Q: The target is glutathione peroxidase, and the binder is a 93-residue minibinder.

Target sequence: MAIPQNLTTLDGQPLPPDALEGKAVLFVNVASKCGLTPQYSGLVELDQAYSDLVVVGVPCNQFGSQEPGSPEEIKDFTQSKYDVDFTLLEKQDVNGPNRSPLYQFLVGDGPDIAWNFGKFVISRDGEVVARFEPQTAPDDPELKAAVEKALG

Starting binder: SSRIERLLAGLAYPLDLKFYFIAKSFQEKGKTKVLEELHADYSKFMDEVNPLLDKIEAKPEEEYTKEEKEKYLSDIDRIFTKYEPVVEEHKKR

In silico complex, binder last:
Amino acid sequence: MAIPQNLTTLDGQPLPPDALEGKAVLFVNVASKCGLTPQYSGLVELDQAYSDLVVVGVPCNQFGSQEPGSPEEIKDFTQSKYDVDFTLLEKQDVNGPNRSPLYQFLVGDGPDIAWNFGKFVISRDGEVVARFEPQTAPDDPELKAAVEKALG
Amino acid sequence: SSRIERLLAGLAYPLDLKFYFIAKSFQEKGKTKVLEELHADYSKFMDEVNPLLDKIEAKPEEEYTKEEKEKYLSDIDRIFTKYEPVVEEHKKR
């Protein structure tokens, strides 16, 4: 199974189908009002550290309503506070009956997402190859090792 | 790192992790009602923490007056004192 083709950016535009082609991808469900929100700084650094890695943030309001903002508010916050320049997708559900096709793919038969900043590493072939708990920092050696393995 | 940043790391991050581990336990056990209550308390906690972080990050620590440092330390202590018992009550559920 491959990454769903019809991803929509935070700005409401289609993500180009070739944006992820041949890349390793790190998907992270994110929120603006969480104790883990400072991880954005490390995610920016991780995205910059590997030219063939694409970090994709997925805003989600399901954990304590920590992402209530409009697309514009989310974009302004992430850019101004953390200099985020990697892709953010439209806000979506990661658990429950309205779980997005992306998270149906990422989670599969695995456990539900427990919190903000859960992480999925995707190989260049579009396969989920690792999953990390929210508390795993972007600079964690096991996360970096999974990214490097996904890159080949 | 600054003394204020170390206290925030000692306050906000450990309490955030406690909320997370409790949420994970409730989710694994299918305790939907108490999970919703935990999320509500977490939202209140972050509503107090986030404005404090914004003030602390507005300028380098060397530019803080003594009065500002004492106020930030007091606010950190107030939030921790308020929410540590909240976390401990959820932990028992």

What is the site like?

A: It is mostly loops, including target residues K33 to G35, Q62 to Q66, D112 to W115 and E133 to Q135, with L36, Q39 and K81 on helices. All structures and outcomes here are computed predictions, not laboratory measurements.

Q: If Y42->L goes into the binder, is the complex more or less stable?

A: About equally stable, by prediction. Neither tyrosine nor leucine at this helix 2 position gives a reliable placement on the target, so there are no contacts to compare. The starting binder remains the working design.

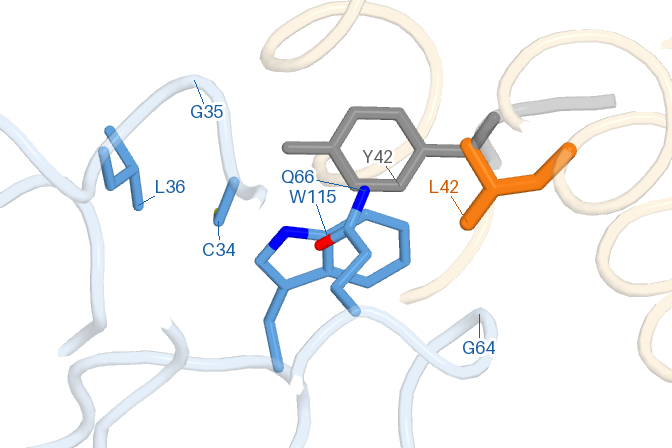
Y42->L near target G35, Q66 and W115, with the old side chain gray, the new one orange and target residues blue. Throughout, dashed lines are the polar contacts of just the one model drawn; the discussion ignores those that don't recur across predictions.

Q: Does S43->A improve recognition of the target?

A: Yes, predicted recognition improves. The binder now takes a definite position, with A43 on helix 2 against target G64. A methyl group may suit that spot better than serine's hydroxyl, which is costly to strip of water. The edit is kept.

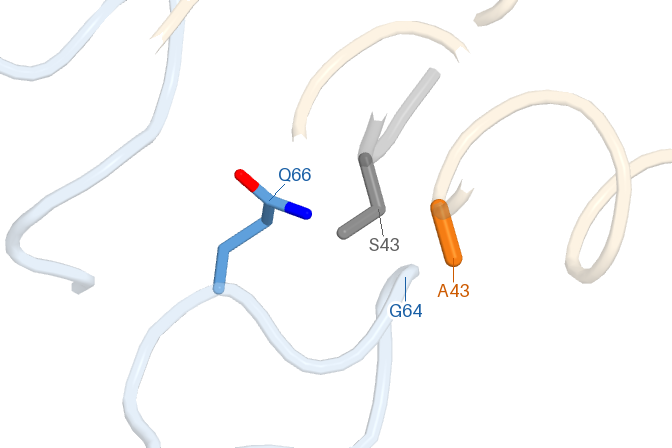
S43->A beside target G64 and Q66.

Q: True or false: the L17->Y variant binds less tightly than the working design.

A: True, it is predicted to bind far less tightly. L17 on helix 1 only grazes target L36 and Q135, yet with tyrosine the binder's placement becomes uncertain. The longer, rigid ring probably lacks room. L17 stays.

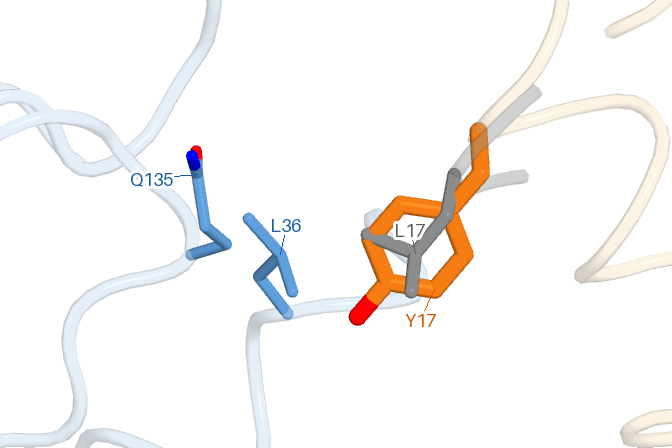
L17->Y beside target L36 and Q135.

Q: How does H39->N change affinity?

A: It sharply lowers predicted affinity. H39 on helix 2 brushes target Q62, F63, G64 and W115, while the asparagine variant has no dependable docking position. A flat ring may suit this partly aromatic patch better than a small amide. H39 stays.

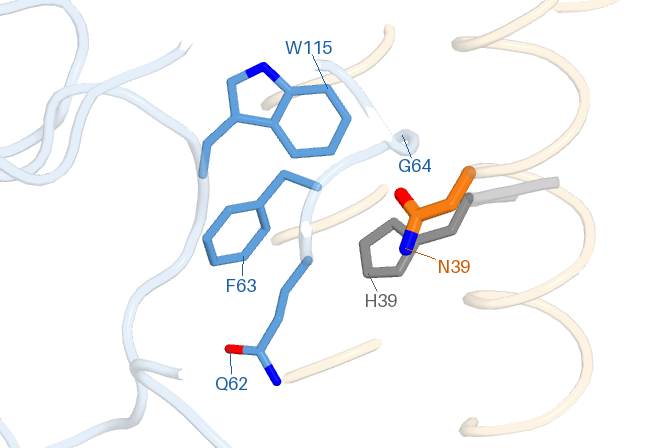
H39->N with target Q62, F63, G64 and W115.

Q: With F19->W, is the complex more or less stable?

A: More stable, as modelled. Both rings reach from helix 1 to target W115, but the larger indole may seat the helix better. Binder Y13 and D16 gain hydrogen bonds to target Q39 and W115 respectively, and binder L17 settles against target Q135. W19 joins the working design.

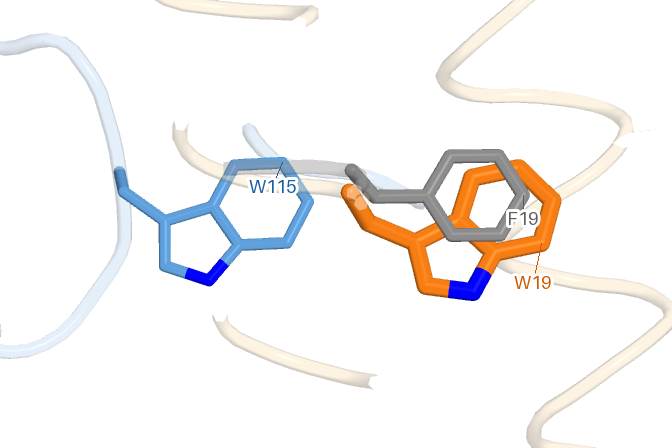
F19->W beside target W115.

Q: Does P85->K confer better recognition?

A: Yes, predicted recognition improves greatly, and the edit is kept. Neither residue at this helix 3 position holds a contact with the target. Proline disrupts helical hydrogen bonding, so replacing it may steady the fold behind the interface. On helix 1, Y13 gains packing against target Q39, and D16 and L17 against target L36.

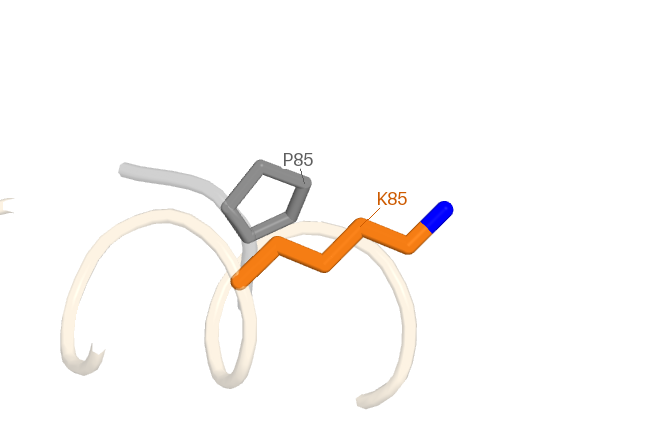
P85->K, with no target residue near enough to draw.

Q: True or false: F21->V weakens binding.

A: False; computed binding is roughly equal. F21 on helix 1 rests against target Q135, a contact valine does not maintain. Binder Q27 also leaves target D112, while binder L38 meets target W115, so gains and losses may cancel. The working design keeps F21.

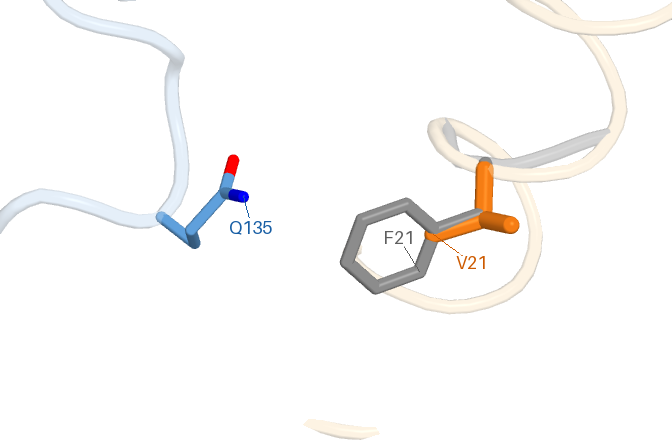
F21->V beside target Q135.

Q: What does H39->N do to affinity in the current working design?

A: It lowers predicted affinity again, though less severely. H39 now lies against target F63, whereas asparagine only skims target G64 and W115. Lost ring packing is a plausible cause, and histidine stays.

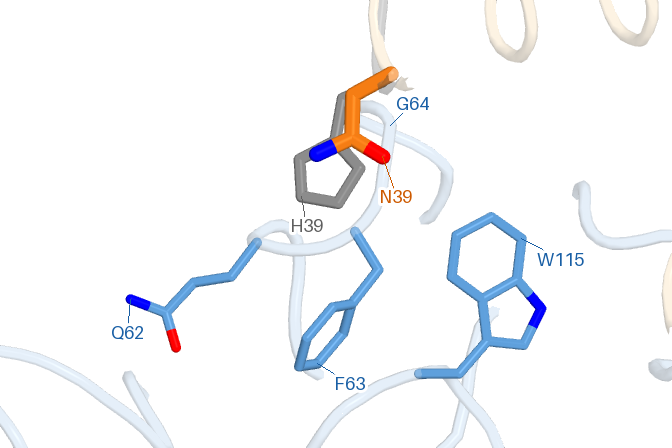
H39->N among target Q62, F63, G64 and W115.

Q: Would Y20->Q make the complex more or less stable?

A: Far less stable, by prediction. Y20 on helix 1 nestles against target A114, W115, P134 and Q135 and hydrogen-bonds to E133 and Q135. With glutamine, the binder cannot be placed reliably. A flexible amide apparently cannot replace a ring that spans two loops while making polar contacts. Y20 stays.

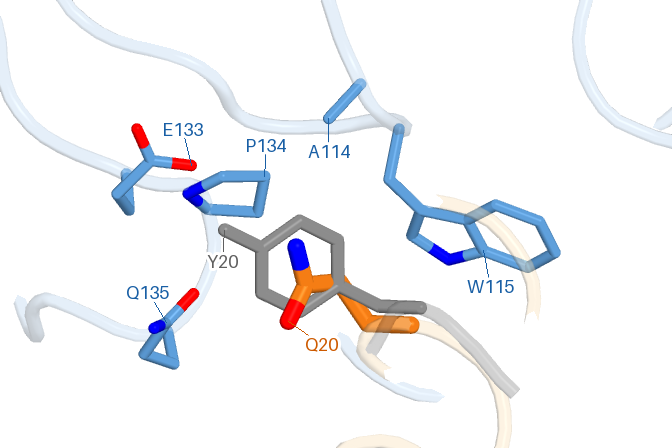
Y20->Q with target A114, W115, E133, P134 and Q135.

Q: Does L53->Q improve recognition?

A: No; modelled recognition is unaffected. Both side chains on helix 2 scarcely reach target K81, which suggests polarity matters little here. The edit is not carried forward.

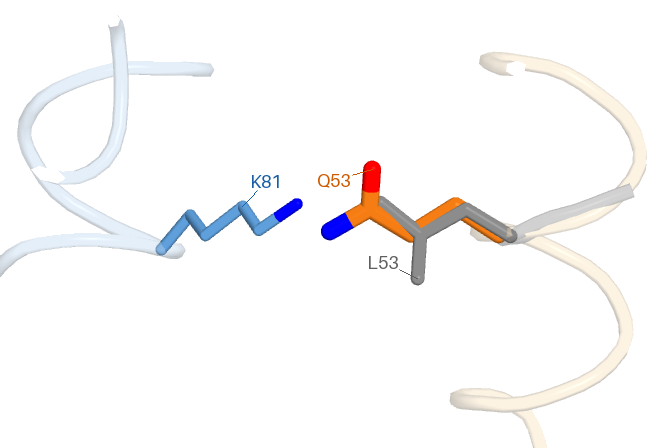
L53->Q near target K81.

Q: True or false: the K24->R variant binds less tightly.

A: False; predicted binding is about the same. K24 on helix 1 leans on target A114 and forms a salt bridge with E133. Arginine retains only the packing, so the bridge seems dispensable. K24 remains.

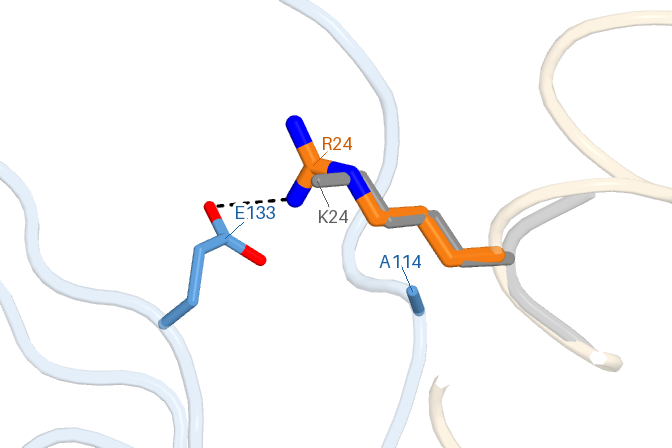
K24->R with target A114 and E133.

Q: How does H39->F affect affinity?

A: It leaves computed affinity roughly unchanged. Phenylalanine keeps histidine's contact with target F63 and adds G64 and W115, while binder D16 gains packing on W115. Taken with the asparagine steps, this suggests that having a ring matters more than which of these two it is. H39 stays.

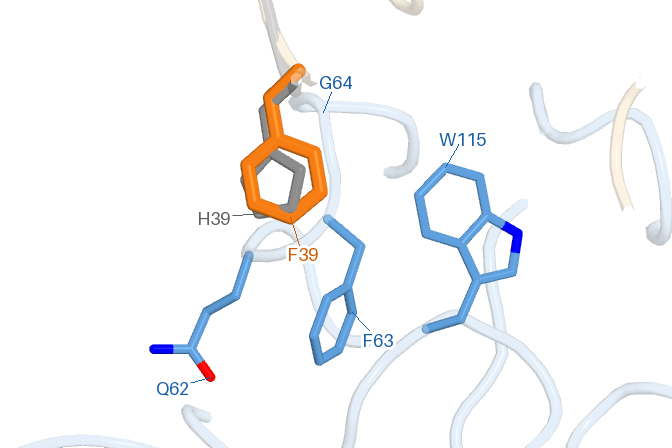
H39->F with target Q62, F63, G64 and W115.

Q: If D16->T goes in, is the complex more or less stable?

A: More stable, in the prediction. D16 on helix 1 sits against target G35 and L36, hydrogen-bonding to the G35 backbone and to W115. Threonine gives up those bonds and packs against all three residues. Removing a charge from this largely nonpolar patch may outweigh the lost bonds. T16 enters the working design.

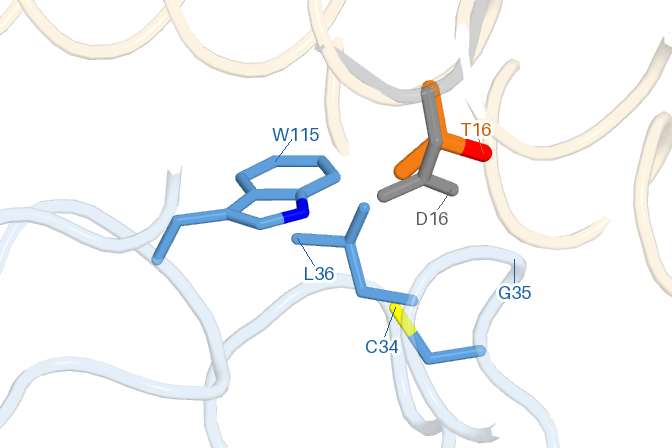
D16->T with target C34, G35, L36 and W115.

Q: Is recognition better with E57->D?

A: No; predicted recognition holds level. Either acid on helix 2 forms a salt bridge with target K81, so the shorter reach appears sufficient. Binder E5 gains a bridge to K81 too, without evident benefit. E57 is retained.

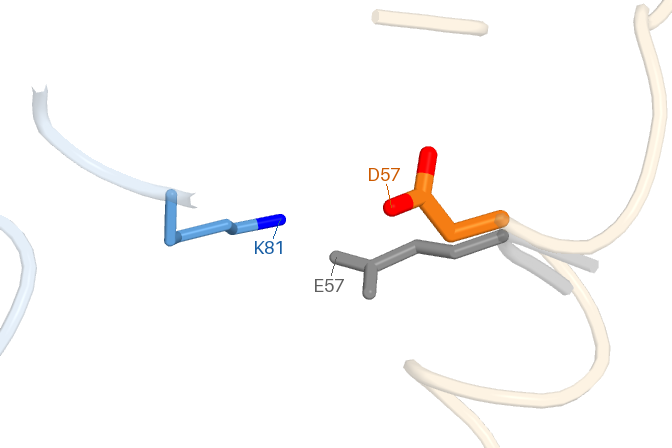
E57->D beside target K81.

Q: True or false: A43->H loosens binding.

A: False; expected binding is roughly equal. By this step A43 only grazes target G64 and Q66, and histidine rests against target S65 instead. There seems to be room for a larger residue, but no reward. A43 stays.

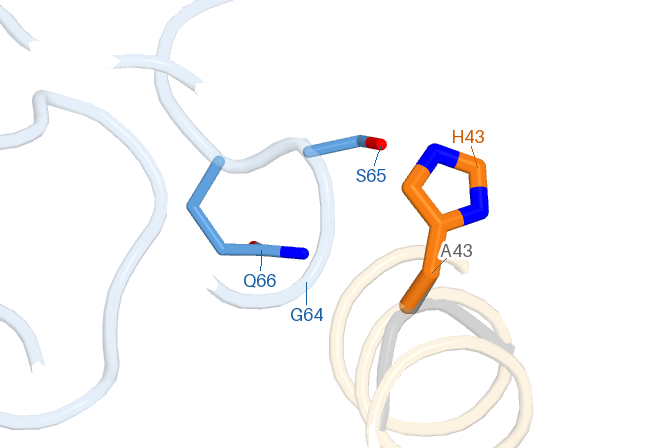
A43->H with target G64, S65 and Q66.

Q: How does A23->W change affinity?

A: Predicted affinity falls steeply. A23 on helix 1 fits against target W115. Tryptophan reaches A114 as well, and binder Y13 and H39 gain contacts with target P38 and W115 respectively. However, binder Y20 and K24 lose their packing on A114, and Y20 loses its hydrogen bond to target Q135. The bulky ring probably wedges its neighbours away, so alanine stays.

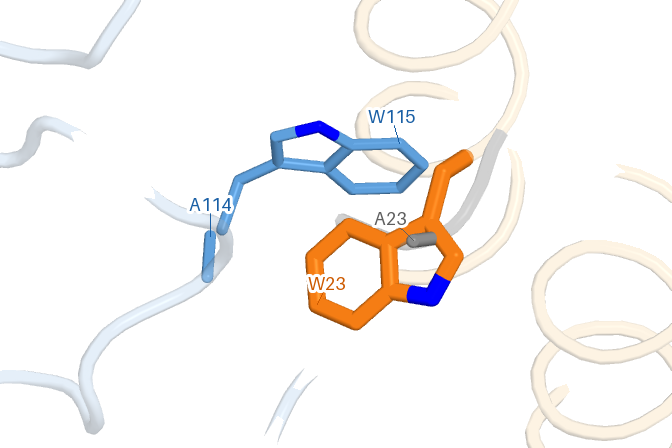
A23->W beside target A114 and W115.

Q: Does M46->Q leave the complex more or less stable?

A: Less stable, as computed. M46 on helix 2 covers target C34, G35 and Q66. Glutamine keeps Q66 but trades the others for K33, while binder N50 loses its packing and hydrogen bond with K33. Methionine's nonpolar chain likely fits this loop better than an amide, and it is retained.

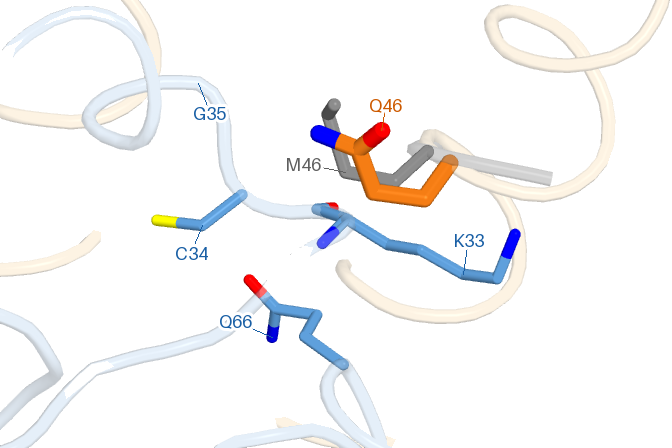
M46->Q with target K33, C34, G35 and Q66.

Q: Which design is best overall?

A: The one carrying D16->T + F19->W + S43->A + P85->K. It is predicted to bind far better than the start, with a confidently modelled interface.

Its sequence: SSRIERLLAGLAYPLTLKWYFIAKSFQEKGKTKVLEELHADYAKFMDEVNPLLDKIEAKPEEEYTKEEKEKYLSDIDRIFTKYEKVVEEHKKR

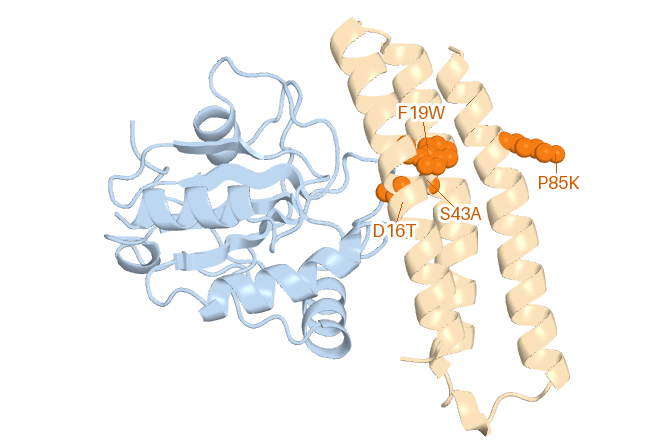
The whole final complex, with the target pale blue, the binder pale orange and side chains changed from the start as orange spheres.

Q: What does this target want from a binder?

A: The predictions favor two helices gathered around target W115. On binder helix 1, that means uncharged T16, a large aromatic at 19 and a small residue at 23. Y20 links the target's W115 loop to its E133 to Q135 loop, while Y13 and L17 cover target L36.

On helix 2, they favor a ring at 39 against target F63, alanine over serine at 43, and methionine at 46 against target C34 and G35. Binder Y42 and N50 hydrogen-bond to the target's backbone, and either acid at 57 pairs with target K81. Away from the interface, lysine is favored over proline at 85.

They disfavor bulky rings at binder positions 17 and 23, and amides in place of Y20, H39 or M46. Extra contacts alone do not ensure a predicted gain, especially when existing ones are lost.